The target is DNA-directed RNA polymerase subunit Rpo6 from Nitrososphaerota.

Target sequence: MEKEKKDLPSTEYKGLTRYEKARIIGGRALQLSLGAFPLVETRPGDTVIDIAKREFEAGVLPVIIRRKRPDGSYVDIPLQELLEKQTA

Starting minibinder sequence: QEMSVEEKIEIAEFIAEALPDNEKIQRMAKSLYKVAKSDPEEMREEFDEFLAEFEEVLEEENQ

Modelled complex:
Amino acid sequence: MEKEKKDLPSTEYKGLTRYEKARIIGGRALQLSLGAFPLVETRPGDTVIDIAKREFEAGVLPVIIRRKRPDGSYVDIPLQELLEKQTA
Amino acid sequence: QEMSVEEKIEIAEFIAEALPDNEKIQRMAKSLYKVAKSDPEEMREEFDEFLAEFEEVLEEENQ
């Protein structure tokens, strides 16, 4: 029986895990180090991790998070939806 | 255009700090430090392997 729902979060979705957050920030820092344009204001002395963290906190990263359910199916969640849920 | 050795180290440190209980990630991050000082031209391959291991850890956590 199929249990997938729309892109909206469900009760089985938790906020970001520490692993997912590290993947998002680390991956963005990688893009920045390869020349991606920063989405936030930068400051003298910023490292790529500093910039990526600021982008994450500003909620401007266009990232999709994929989670695997126990039944083996996948769900894709836009980061913005998880961040909105966490502010509650 | 090319990541500096310092940027690779910084990203690896960030990931390792986020995963303090993962022994393999910790060992690979320490290896990256050593490679950065002794053979910086190998850093690209070592960093790519570190990232691949991190991706496996993320997938395993969802199991």

All structures and binding effects here are computed predictions that only experiments could confirm.

After P20Q/E61I, the binder is predicted to bind about as before. Binder P20, in a loop, only grazes target R18, and Q20 makes no lasting contact. On helix 3, I61 rests against target Y19 just as E61 does, which suggests that this contact needs no negative charge. Binder V57 loses its contact with the same tyrosine. The starting sequence remains the reference, the best design so far and the one to which the next swaps are applied.

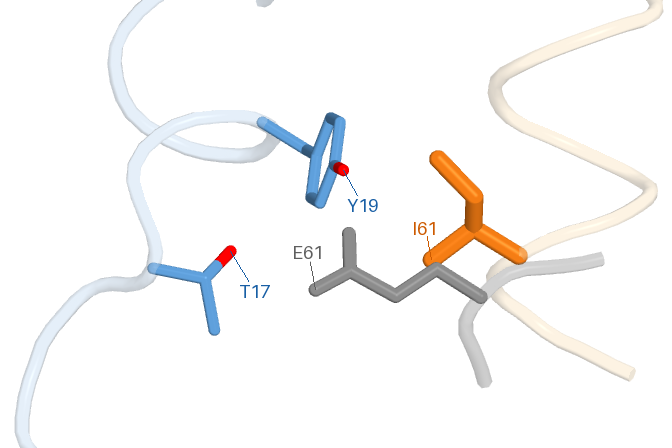
E61I beside target T17 and Y19, with the old side chain in gray, the new one in orange and target residues in blue. In every panel, a dashed line is a polar contact in that particular model; the discussion ignores those that don't recur across predictions.

Basically, E55N pushes predicted binding downward. E55, on binder helix 3, lies against target R23 and forms a salt bridge with it. Asparagine is shorter and neutral, and it hardly reaches the arginine. Losing both the charge pair and the packing probably explains the drop, and E55 stays.

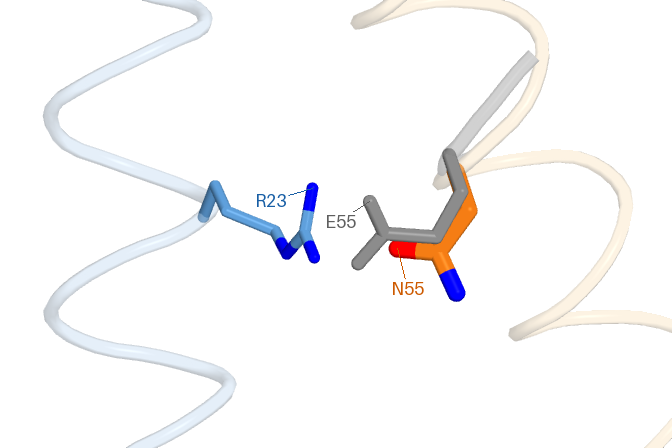
E55N shown with target R23.

With E10I in place, the modelled binder appears to match the reference. On helix 1, E10 packs against target T47 and I49 and hydrogen-bonds to the threonine, but it also sits near the like charge of target D50. Isoleucine keeps the packing while removing both the hydrogen bond and the repulsion, two effects that may cancel. The swap is not kept.

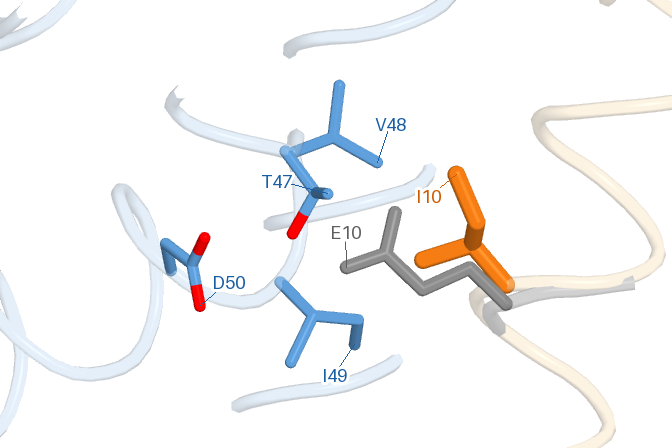
E10I among target T47, V48, I49 and D50.

What M3L produces is much weaker predicted binding. M3, in the loop before binder helix 1, lies across target L30, S33 and L34. With leucine there, the binder cannot be placed reliably on the target, so there are no new contacts to explain the loss. Both side chains are hydrophobic, which suggests that this property alone is not enough here. The reference keeps M3.

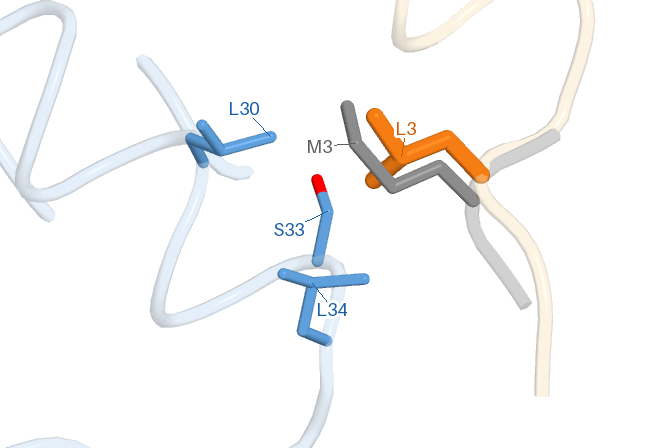
M3L shown with target L30, S33 and L34.

For E10T, the computed verdict is binding about level with the reference. Threonine still touches target T47 and I49, without glutamate's hydrogen bond or its charge near target D50. Since acidic, hydrophobic and small polar side chains all fare alike, binder position 10 looks fairly tolerant. The reference is unchanged.

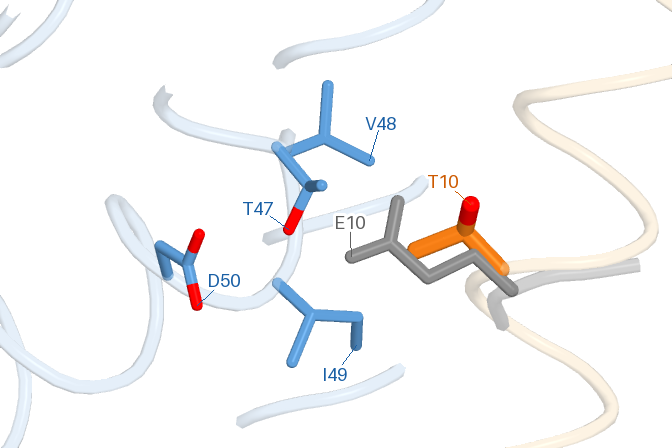
E10T among target T47, V48, I49 and D50.

With M3Y/E7Y, the modelled complex seems more loosely bound. On binder helix 1, Y7 retains the contacts of E7 with target S33 and V48. Y3, however, fails to settle on target L30, S33 and L34, and binder F47 also comes away from that leucine. The lost contacts hint at a poor fit for the bulky ring at position 3, though neither swap is tested alone. Both are dropped.

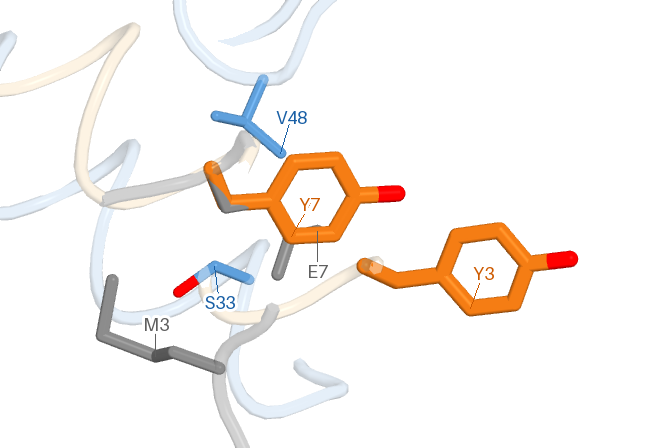
M3Y/E7Y near target S33 and V48, with the old binder laid onto the new pose.

After E7Q, the binder is expected to hold the target much as before. Glutamine is close to glutamate in size but uncharged, and it keeps the contact with target S33 while losing the one with target V48. Neither the charge nor that second contact seems to matter much, and E7 stays.

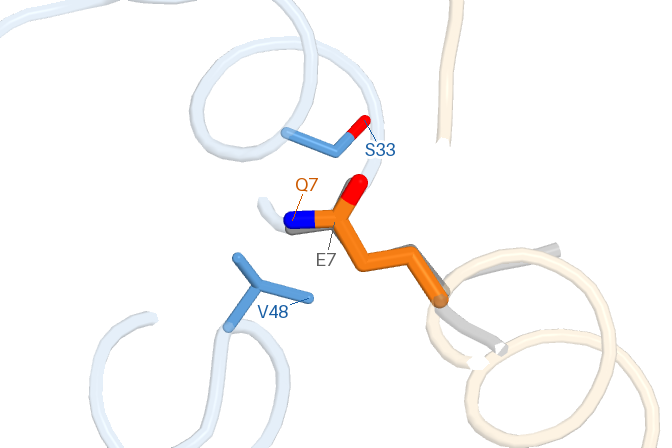
E7Q beside target S33 and V48.

M3P pushes predicted binding upward. Proline covers the same target residues as methionine, L30, S33 and L34, while binder F47 loses its contact with the first of them, so the contacts alone do not explain the gain. One possibility is that proline's ring stiffens the loop in a shape that suits this largely hydrophobic patch. This design becomes the reference.

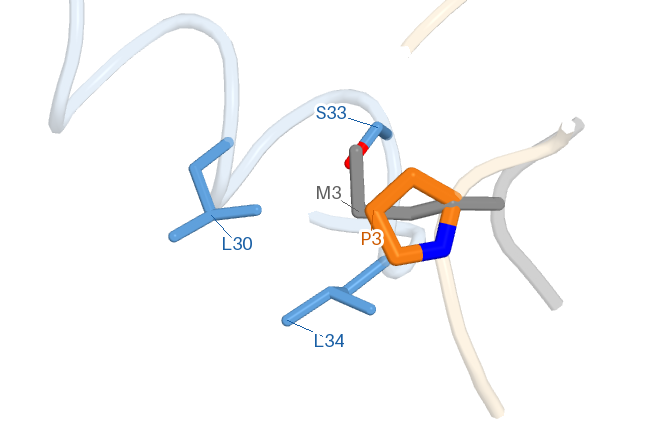
M3P against target L30, S33 and L34.

With E7L/E10R in place, the binder is predicted to fall far short of the reference. L7 touches target V48 but no longer S33, and R10 only skims target T47 and I49. Nearby, binder P3 loses target S33, and binder I11 loses target A29 and V48. A new backbone hydrogen bond between binder A18 and target R18 apparently cannot compensate. Together the swaps may disturb how helix 1 sits, and neither is kept.

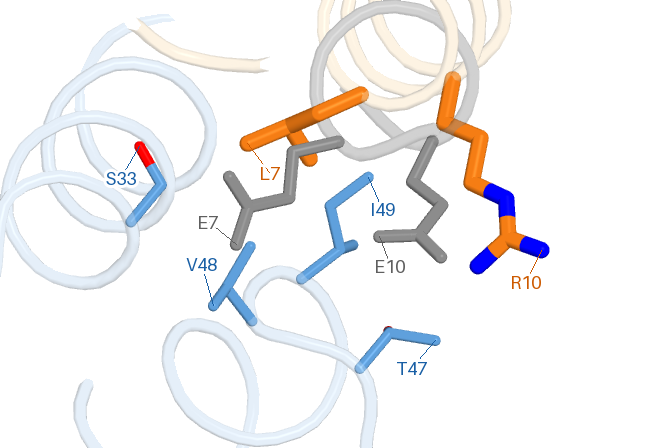
E7L/E10R with target S33, T47, V48 and I49.

What P3E produces is a large loss in computed binding. Proline's packing against target L30, S33 and L34 gives way to a complex too uncertain to interpret. A flexible, charged side chain is plausibly a poor partner for two leucines, but charge cannot be the whole story at this position, because M3L also fares badly. P3 is retained.

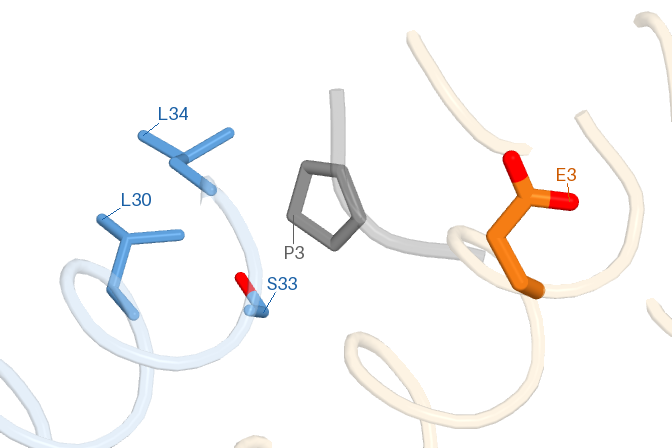
P3E near target L30, S33 and L34, with the variant laid onto the earlier design's pose.

For N22E, the prediction is improved binding relative to the reference. Binder N22, in a loop, has no stable contact with the target, whereas the longer glutamate packs against target Y19 and hydrogen-bonds to it. Elsewhere, binder L19 gains contact with target R18, and binder N62 gains a hydrogen bond to the backbone of target K68. These additions seem to outweigh the lost packing of binder P3 on target L30 and of binder E55 on target R23. The reference now carries M3P/N22E.

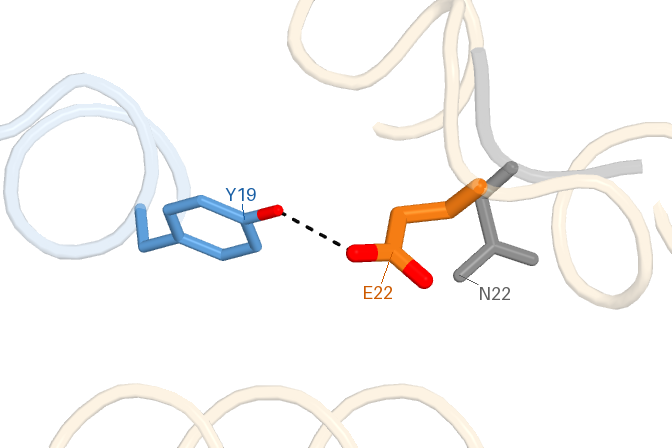
N22E beside target Y19.

With F14Y/E61K, the modelled complex seems more tightly bound. On binder helix 1, F14 touches target A22, I25, G26, I49 and K53, while Y14 keeps the aromatic ring and the contacts with I25, I49 and K53. On helix 3, K61 reverses the charge but still lies against target Y19. No new contact accounts for the gain, and it cannot be assigned to either swap alone. Both join the reference.

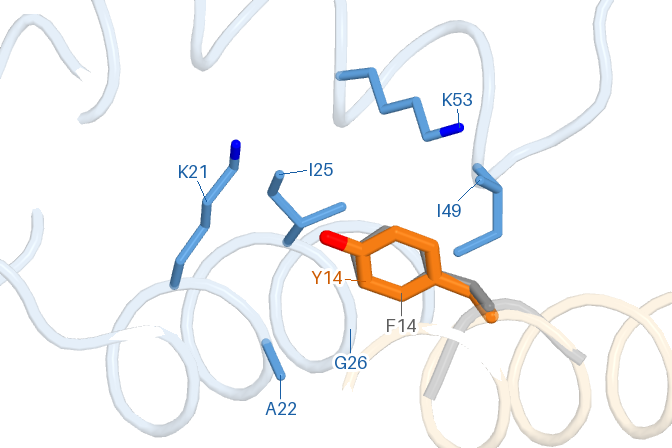
F14Y among target K21, A22, I25, G26, I49 and K53.

After L19Q, the binder is predicted to bind more loosely. Binder loop residue L19 packs against target R18 and Y19, but glutamine keeps only the tyrosine. Binder N62 also lets go of target K68, although binder Y14 picks up target A22 and binder L58 picks up target E20. Leucine's nonpolar surface may be the better match for the tyrosine ring and the hydrocarbon stem of the arginine. L19 stays.

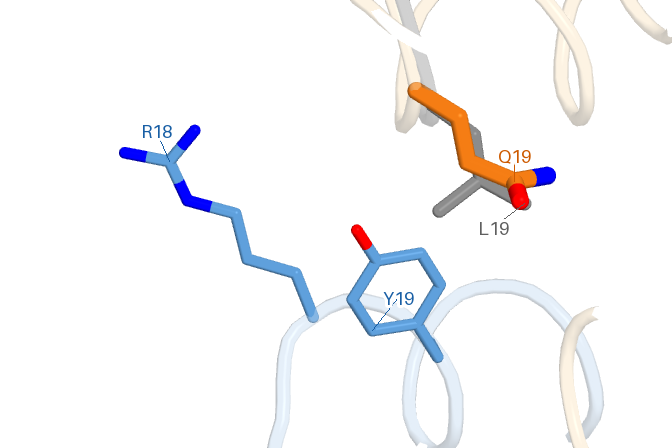
L19Q beside target R18 and Y19.

Basically, F47L pushes predicted binding sharply downward. In the current reference, F47 on binder helix 3 reaches target L30, and the smaller leucine makes no lasting contact. At the end of that helix, N62 loses its backbone hydrogen bonds to target R66 and K68 and its packing on target R67. Binder I11, Y14 and E55 gain contacts with target G26, A22 and R23, respectively, which hints that the binder shifts. The large ring may help position helix 3, and it is retained.

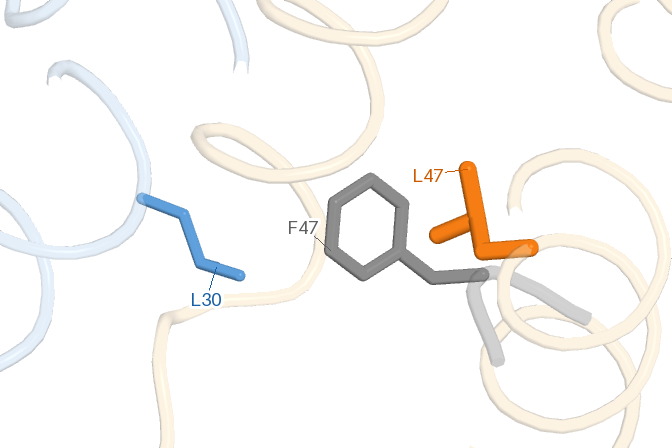
F47L shown with target L30.

With Y14F/F54L in place, the modelled binder appears to trail the reference by a wide margin. In the reference, Y14 lies against target I25, I49 and K53, while F54, on helix 3, covers target A22 and R23. The variant has no dependable placement on the target. Because earlier designs dock with F14, suspicion falls on the loss of the ring at position 54, but this design does not isolate it. Neither swap is kept.

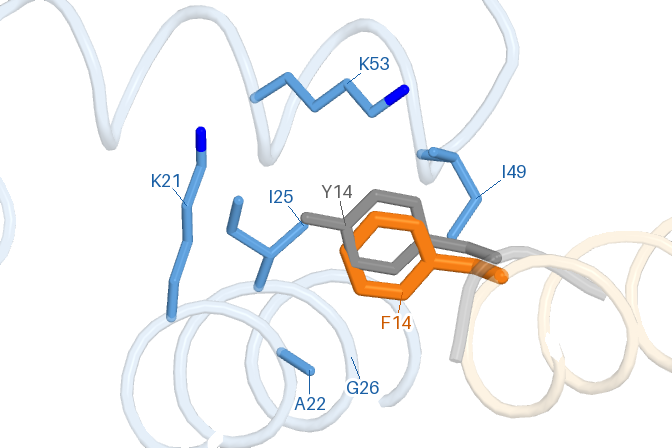
Y14F among target K21, A22, I25, G26, I49 and K53.

What E59K produces is weaker predicted binding. E59, on binder helix 3, forms a salt bridge with target K68. Lysine replaces that attraction with a like charge and finds no stable partner, while binder N62 loses its hydrogen bond to the backbone of target R66 and its packing on target R67. The salt bridge probably helps hold the end of the helix against this basic strand, and E59 stays.

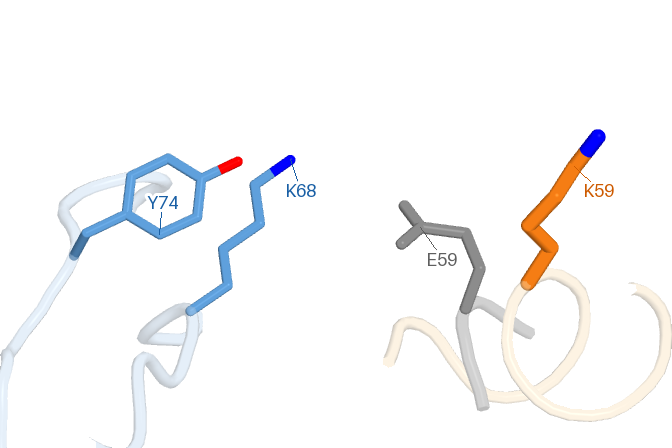
E59K near target K68 and Y74.

The best design overall carries M3P/F14Y/N22E/E61K. It is predicted to bind far better than the starting binder, and its interface is modelled with confidence.

Final sequence: QEPSVEEKIEIAEYIAEALPDEEKIQRMAKSLYKVAKSDPEEMREEFDEFLAEFEEVLEEKNQ

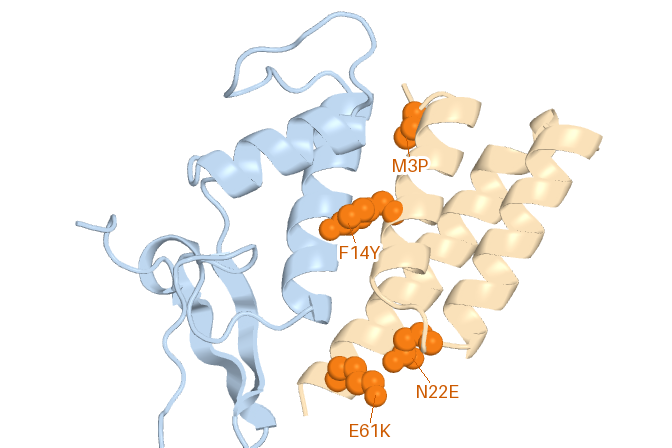
The whole final complex, with the target in pale blue, the binder in pale orange and the side chains that differ from the start as orange spheres.

Against this target, the predictions favor a nonpolar and aromatic center. Binder I11 meets target A29, L30 and V48, binder Y14 meets target I25, I49 and K53, and the binder's phenylalanines at 47 and 54 cover target L30 and target A22 and R23, respectively. The support for Y14 comes only in combination with K61. At binder position 3, facing target L30, S33 and L34, proline is the best residue tried.

Around that center, they favor acidic side chains opposite the target's basic ones, with binder D21, E55 and E59 pairing with target R18, R23 and K68. Target Y19 is surrounded by binder L19, V57, L58 and K61 and a hydrogen-bonding glutamate at position 22, while binder N62 holds the backbone of the target's strand. Binder positions 7 and 10 tolerate the single swaps tried, but not E7L/E10R together. The predictions also argue against leucine, glutamate and probably tyrosine at position 3, glutamine at 19, leucine at 47 and possibly 54, and giving up the negative charge at 55 or 59.